User: The target is flagellar protein FlbD.

Target sequence: MIMVTRLNGSRFAVNPDLVARLHASPDTTLVMVDGVSYVVTETLDEVIDEIVAFRARVIAMARRIEESAPAPLTAVRPLPEDER

Starting binder sequence: SSEAEIRRRMERYSDRFQRYADEAAERLGDPDAYVYLINFKDDLVEERPRNAADLRRTFDRLEARYEPRLRRRFGDDANYLLDLARRYFRLIQ

Modelled complex:
């Protein structure tokens, strides 16, 4: 999920996998796969950077789990209490 | 007007405002006119104004935020788009 801001100042989370395209003319518009469009205050580059940062964070967390844990003992147990 | 009355009018006139946005996009030859107007209406609805005074304050704040963006994109045609938003405001107040 990434956080974006409506022109009224309200923030909302967007699943970047459901964004069909982005454009700026000059305000950034997120065109969703269902056809709904949002005008947001973030620049096109800021939204792209949020998507990159989100994916980098997921990768970094996966590496931390792999480096600090042996093979899982049970697949059905929840992650440790320090999970976010 | 109470919050419930305002919300009922927002719903009642939602389709009419969507028609305004469709007509604006066609008249200007620019689908972003539709996008800005619908986002304006959705922002106003999401604010959940509690009474007529709150609705007026909310509308004025949103208009102030949208106007420079509409002028940057649409030039003098921003006046037409703002007039459509004001027509919706008059229907729901």
């Amino acid at each position: 999920m990434i956080m974006v801001t409506r022109l009224n100042g309200s923030r909302f989370a967007v699943n970047p996998d459901l964004v069909a395209r982005l454009h700026a003319s000059p305000d950034t518009t997120l065109v969703m796969v269902d056809g709904v469009s949002y005008v947001v205050t973030e620049t096109l580059d800021e939204v792209i950077d949020e998507i990159v940062a989100f994916r980098a964070r997921v990768i970094a967390m996966a590496r931390r789990i792999e480096e600090s844990a042996p093979a899982p003992l049970t697949a059905v147990r929840p992650l440790p209490e320090d999970e976010r | 007007s109470s919050e419930a009355e305002i919300r009922r009018r927002m719903e009642r006139y939602s389709d009419r405002f969507q028609r305004y946005a469709d007509e604006a996009a066609e008249r200007l030859g620019d689908p972003d006119a539709y996008v800005y107007l619908i986002n304006f209406k959705d922002d106003l609805v999401e604010e959940r104004p509690r009474n007529a005074a709150d609705l007026r304050r909310t509308f004025d704040r949103l208009e102030a935020r949208y106007e420079p963006r509409l002028r940057r994109r649409f030039g003098d045609d921003a006046n037409y788009l703002l007039d459509l938003a004001r027509r919706y405001f008059r229907l729901i107040q």

All structures and outcomes here are computed predictions, and none comes from a laboratory measurement.

What does Tyr36Arg, in the binder's second helix, do?

Reply: The predicted effect is negative. Tyr36 hydrogen-bonds to target Asp27 and lies against both it and Val39. Arginine forms a salt bridge with Asp27 and reaches the backbone of target Ser25, but the Val39 contact goes, and binder Arg73 loses its hydrogen bonds to Ser25. The new charge pair apparently cannot repay those losses.

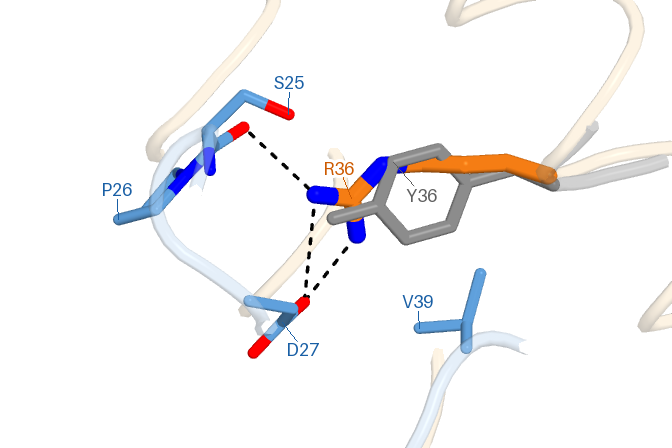
Tyr36Arg, with the old side chain in gray, the new one in orange, and target Ser25, Pro26, Asp27 and Val39 in blue. These views use one predicted model apiece and draw its polar contacts as dashes; the text follows the consensus of the predictions, so the two can differ.

User: What about Asp43Pro/Arg69Ala, spanning the second and third helices?

Reply: This mutant ranks far lower. In the parent sequence, Asp43 forms a salt bridge with target Arg6, while Arg69 pairs with target Asp27 and rests against Leu7. The mutant cannot be placed reliably on the target. Both charges are gone and proline may distort the helix, but the two replacements cannot be judged separately.

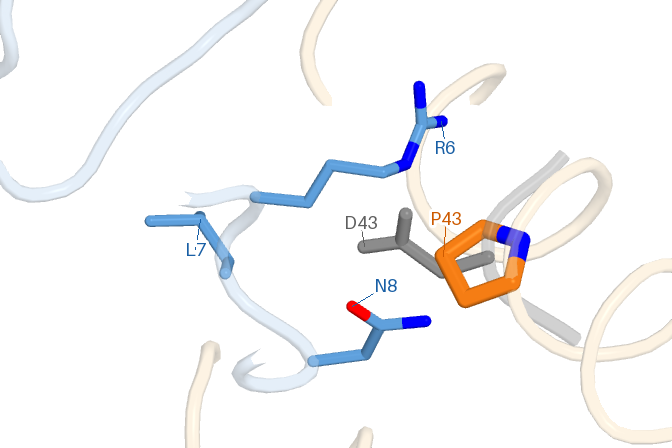
Asp43Pro, overlaid on the parent's pose, with target Arg6, Leu7 and Asn8.

User: How does Arg72Pro, in the third helix, fare?

Reply: The modelled interface deteriorates. Arg72 sits against target Pro26, whereas proline keeps no consistent contact. Proline also lacks the backbone amide hydrogen that a helix uses, so it may unsettle this stretch of the binder.

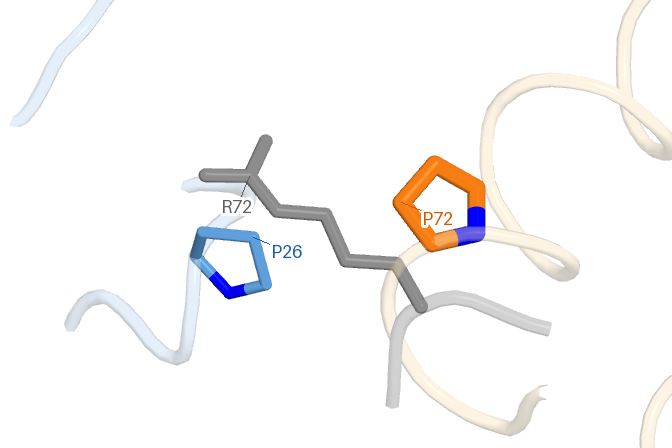
Arg72Pro beside target Pro26.

User: And Asn39Gly, in the second helix?

Reply: It is a much poorer predicted binder. Asn39 hydrogen-bonds to the backbone of target Ser37 and Val39 and nestles against Tyr38 and Val39, all in a strand. An amide suits exposed strand backbone because it can both donate and accept hydrogen bonds. Glycine keeps none of this, and a new bond from binder Glu46 to target Ser10 does not make up the difference.

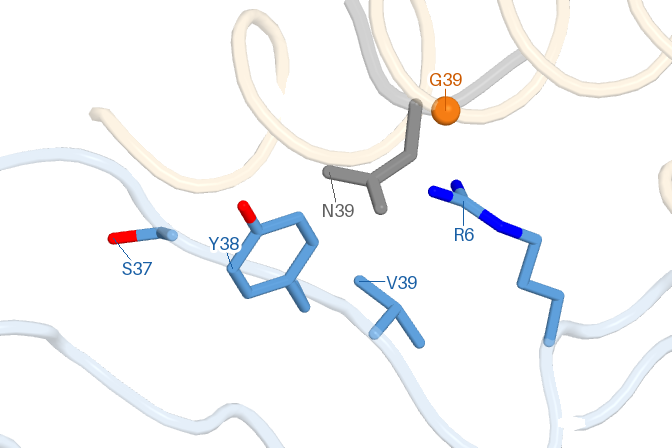
Asn39Gly with target Arg6, Ser37, Tyr38 and Val39.

User: What happens with Asp43His/Arg69Lys?

Reply: The mutant scores far below the parent sequence. No dependable binding arrangement emerges, so its contacts are unknown. Lysine retains the positive charge that faced target Asp27, while histidine removes the negative charge that faced target Arg6. That makes position 43 a plausible cause, though this pair does not isolate it.

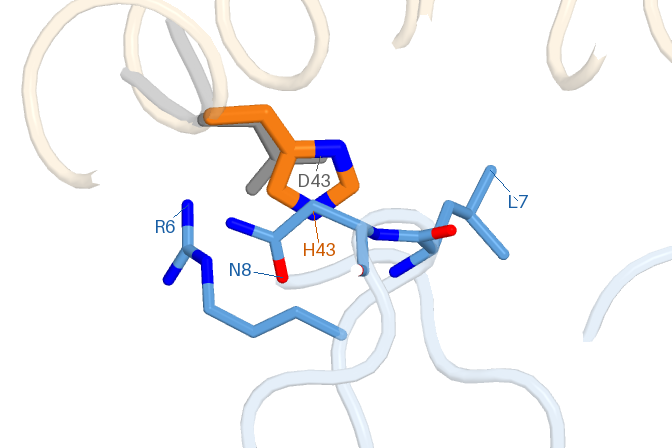
Asp43His, superimposed on the parent's pose, with target Arg6, Leu7 and Asn8.

User: What does Arg69His do?

Reply: The modelled interface improves, and this mutant becomes the parent sequence. Histidine keeps the packing against target Leu7 and Asp27, with a hydrogen bond to Asp27 replacing the salt bridge. Binder Arg72 now forms a salt bridge with that aspartate. The compact ring may therefore serve this loop well while leaving room for a neighbor to supply the charge.

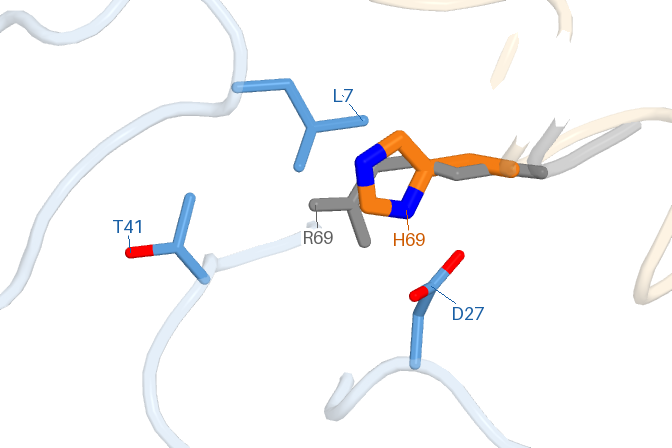
Arg69His with target Leu7, Asp27 and Thr41.

User: How does Arg72Tyr compare with that?

Reply: It ranks lower. Tyrosine still leans on target Pro26 but cannot form the salt bridge to Asp27. Although binder Asn39 gains a hydrogen bond to target Arg6, the result suggests that positive charge matters at position 72 as well as packing.

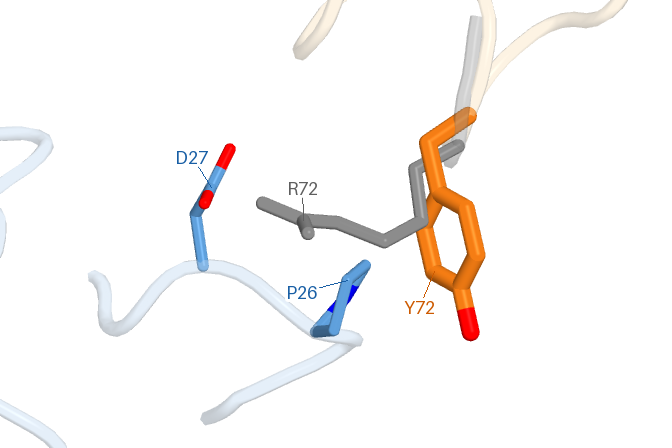
Arg72Tyr near target Pro26 and Asp27.

User: And Glu46Asp, in the second helix?

Reply: The predicted effect is about neutral, and the parent sequence keeps Glu46. Glutamate forms a salt bridge with target Arg6, which the shorter aspartate only grazes. That bridge seems dispensable, perhaps because binder Asp43 already pairs with the same arginine.

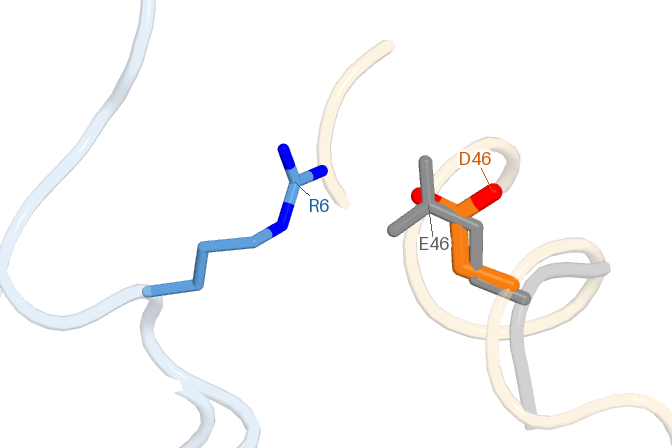
Glu46Asp beside target Arg6.

User: What about Glu47Arg, one position along?

Reply: This is a poorer predicted binder. Glu47 hydrogen-bonds to target Asn8, and arginine bonds to that residue's backbone instead, while binder Asp43 also gains a bond to Asn8. These contacts do not explain the decline. One possibility is that a positive charge is unwelcome so near target Arg6.

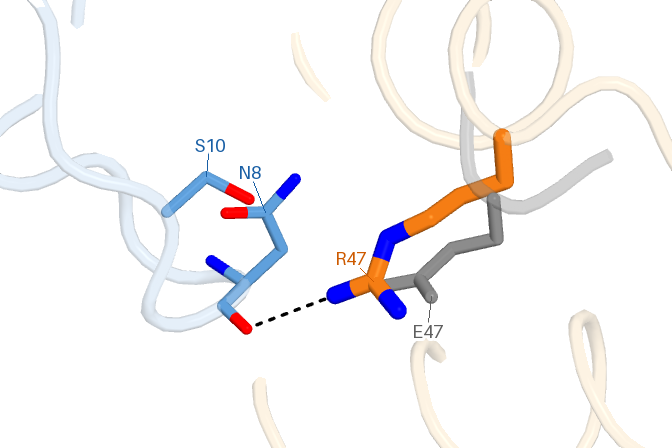
Glu47Arg with target Asn8 and Ser10.

User: What follows from Arg73Lys, in the third helix?

Reply: It scores above the parent sequence and is carried forward with Arg69His. Lysine preserves the hydrogen bonds to the side chain and backbone of target Ser25, while its packing shifts from Ser25 to Pro26. Binder Asp32 gains a hydrogen bond to Ser25, and binder Arg65 stops resting against target Asn8. The slimmer lysine may fit this loop more comfortably and give Asp32 access to it.

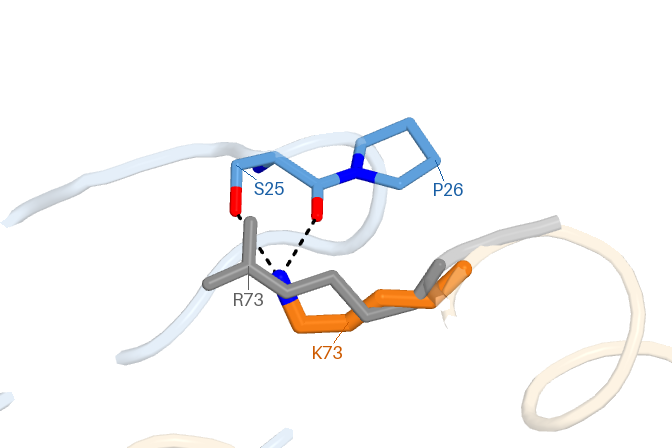
Arg73Lys beside target Ser25 and Pro26.

User: How does Tyr36Leu fare?

Reply: The modelled interface deteriorates. In this parent sequence, Tyr36 spans target Leu7, Asp27 and Val39 and hydrogen-bonds to Asp27. Leucine retains only Val39, and the bond from binder Asp32 to target Ser25 also disappears. Hydrophobicity alone seems insufficient where tyrosine offers both a broad ring and a polar tip.

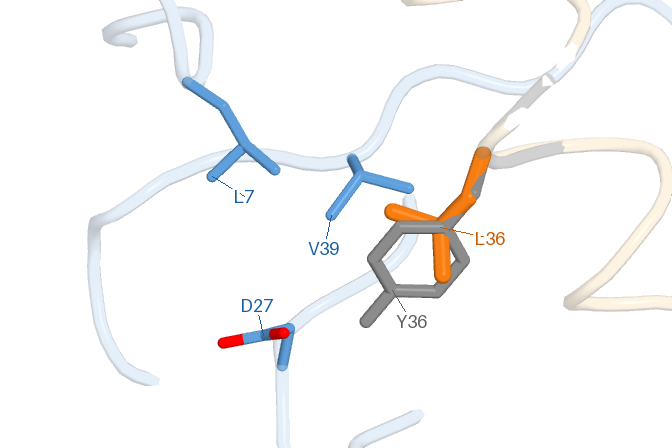
Tyr36Leu with target Leu7, Asp27 and Val39.

User: And Tyr36Lys/Asp43Tyr?

Reply: The predicted effect is strongly negative. The mutant has no trustworthy placement on the target, so only the old contacts offer clues. It gives up the ring that covered target Leu7, Asp27 and Val39, along with the carboxylate that paired with target Arg6. Either loss could contribute.

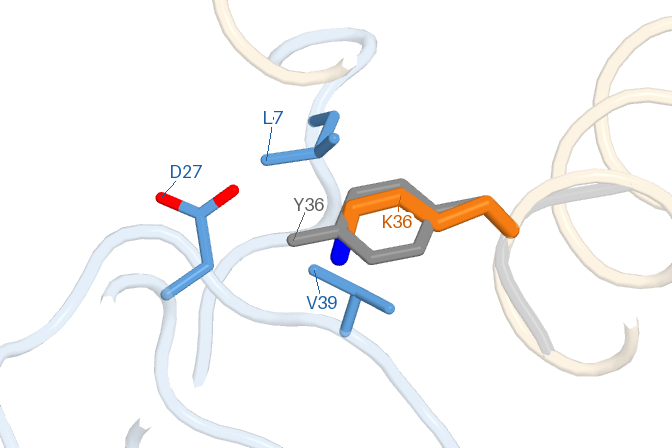
Tyr36Lys, laid over the parent's pose, with target Leu7, Asp27 and Val39.

User: What does Asn39Tyr/Arg72Trp do?

Reply: It ranks far lower, and how it would sit on the target is uncertain. Bulky aromatic groups replace both the amide that bonded to the backbone of target Ser37 and Val39 and the charge that paired with target Asp27. Lost polar interactions and crowding are both plausible, with neither replacement singled out.

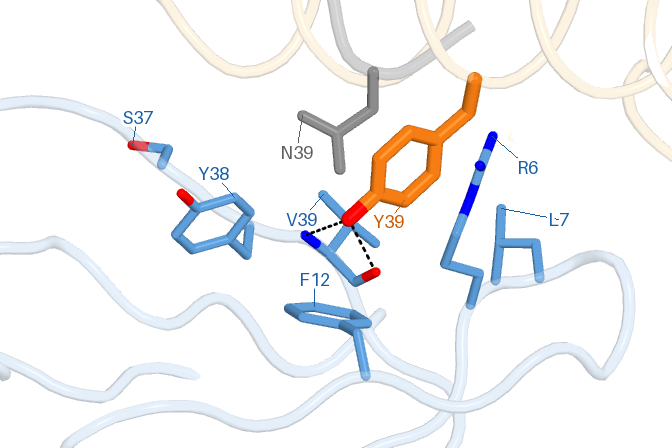
Asn39Tyr with target Arg6, Leu7, Phe12, Ser37, Tyr38 and Val39.

User: What about Asn39Met?

Reply: This mutant scores far below the parent sequence. Methionine lies against target Tyr38 and Val39 but cannot reproduce asparagine's hydrogen bonds to the strand backbone. Around target Asn8, binder Asp43 gains a hydrogen bond and Arg65 gains contact, while Glu47 loses its bond. Together with the glycine mutant, this suggests that bonding to the strand matters more than simply filling the space.

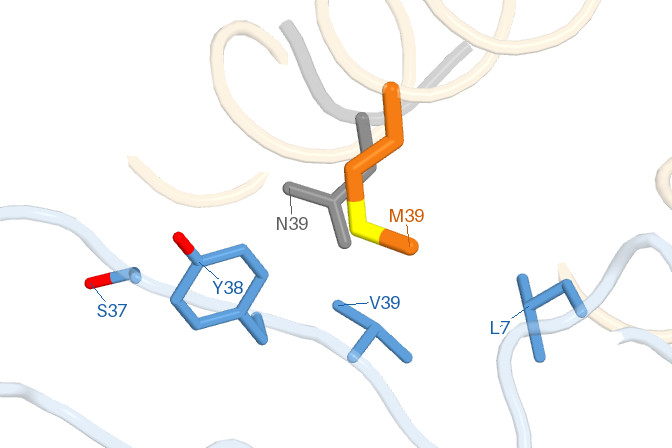
Asn39Met with target Leu7, Ser37, Tyr38 and Val39.

User: How does Glu47Ala/Arg72Lys compare?

Reply: It ranks about level, so neither replacement is kept. Lysine reproduces arginine's contact with target Pro26 and its salt bridge to Asp27. Alanine drops the hydrogen bond to target Asn8, but binder Asp43 picks one up and Arg65 settles against that asparagine. Binder Asp32 loses its bond to target Ser25. Glu47 appears replaceable and lysine adequate at 72, although opposing effects could be cancelling.

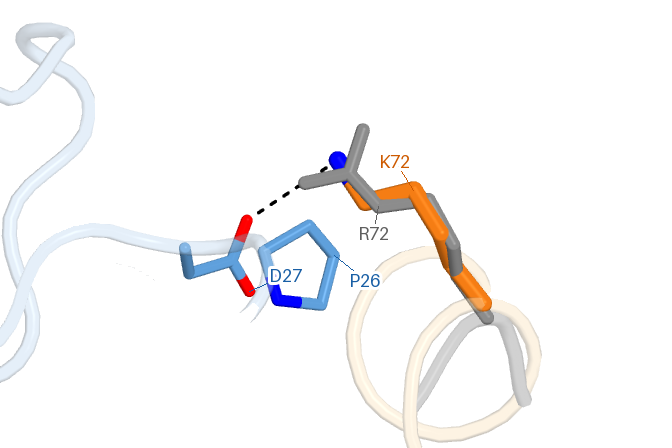
Arg72Lys near target Pro26 and Asp27.

User: What happens with Asp43Tyr alone?

Reply: The modelled interface deteriorates sharply. Tyrosine touches target Arg6 and Asn8, but the salt bridge to Arg6 is gone, as is the hydrogen bond from binder Glu47 to Asn8. This single replacement is enough for a large drop, which suggests that a small acidic side chain matters here and fits all the paired mutants that removed Asp43.

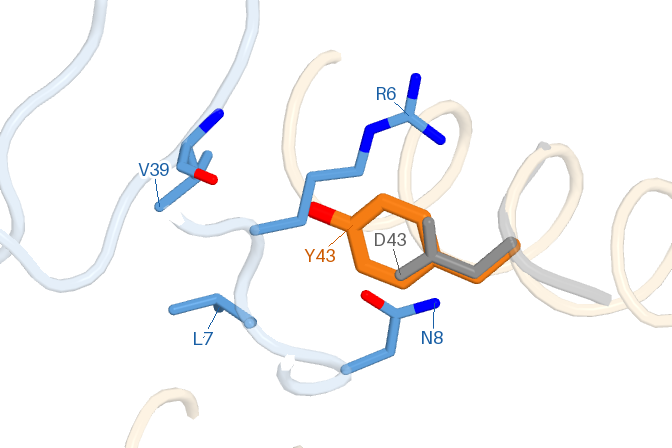
Asp43Tyr with target Arg6, Leu7, Asn8 and Val39.

User: And Leu62Ser/Arg72Asn, both in the third helix?

Reply: It is a poorer predicted binder. Leu62 rests against target Asn8, which serine hardly reaches. Asn72 only brushes target Pro26 and has no salt bridge to Asp27. Added packing from binder Asp43 onto target Arg6, and from binder Arg65 onto Asn8, does not compensate. Both shorter side chains withdraw from the target, so the cost cannot be assigned to either one.

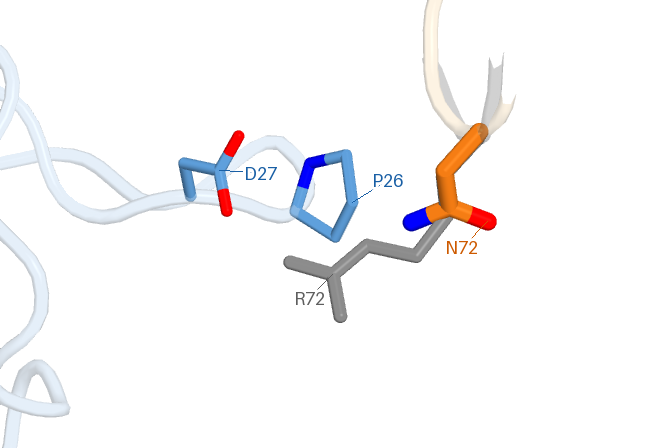
Arg72Asn beside target Pro26 and Asp27.

User: What does Val35Thr/Arg65Asp, in the second and third helices, do?

Reply: The predicted effect is positive, and both replacements join the parent sequence. Threonine, similar in shape to valine, keeps the packing against target Ser37 and Val39. Arg65 only skims target Leu7, Asn8 and Gly9, whereas aspartate settles against Asn8. Contacts with target Arg6 also rearrange: binder Asn39 gains a backbone hydrogen bond to it and Asp43 packs against it, while Glu46 loses its salt bridge. Swapping positive for negative charge near Arg6 may help, but neither replacement is tested alone.

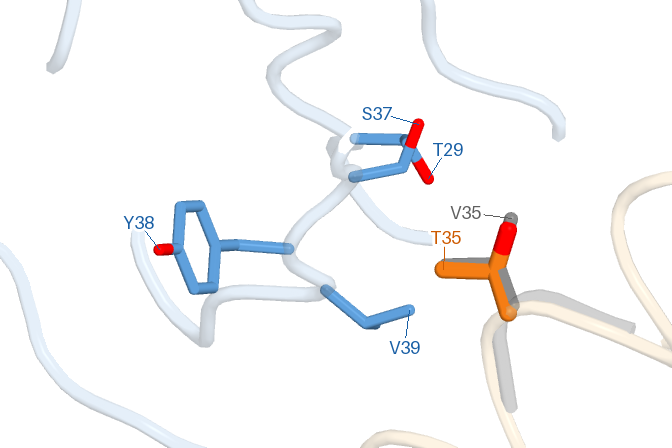
Val35Thr with target Thr29, Ser37, Tyr38 and Val39.

User: Which design ranks highest overall?

Reply: The one carrying Val35Thr/Arg65Asp/Arg69His/Arg73Lys. It scores far above the starting binder, and its interface is predicted with confidence.

Final binder sequence: SSEAEIRRRMERYSDRFQRYADEAAERLGDPDAYTYLINFKDDLVEERPRNAADLRRTFDRLEADYEPHLRRKFGDDANYLLDLARRYFRLIQ

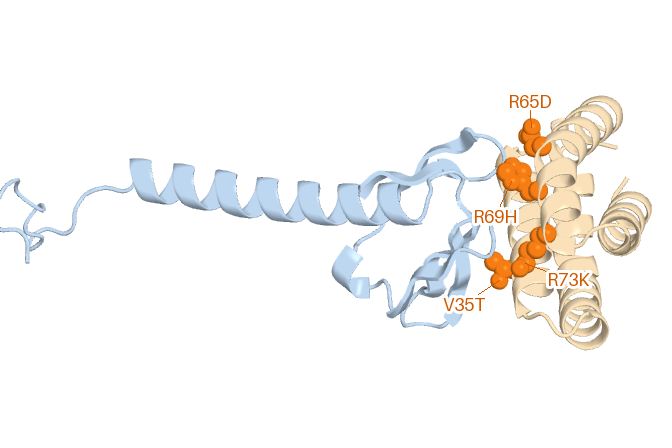
The whole final complex, with the target in pale blue, the binder in pale orange, and side chains that differ from the start as orange spheres.

User: What does this target want from a binder?

Reply: The predictions favor a second helix anchored by specific polar interactions. Binder position 39 is best served by asparagine, bonding to the strand backbone at target Ser37 and Val39, and position 43 by aspartate, pairing with target Arg6. Single replacements at these two positions cause the largest predicted losses of any made alone. Position 36 favors tyrosine, which covers target Leu7 and Val39 while bonding to Asp27.

On the third helix, the predictions favor histidine at 69, a positive side chain at 72 and lysine at 73, together engaging the target loop from Ser25 to Asp27. Binder Thr35 and Asp65 are favored as a pair. Binder Asp32, Leu62 and Tyr66 add contacts whose separate worth is untested, while the interactions made by Glu46 and Glu47 seem less important.

The modelled results argue against proline in these helices, arginine at 47, and losing the charge at 72. Above all, they argue against trading a well-placed hydrogen bond or salt bridge at 39 or 43 for bulk, even when the larger side chain still touches the target.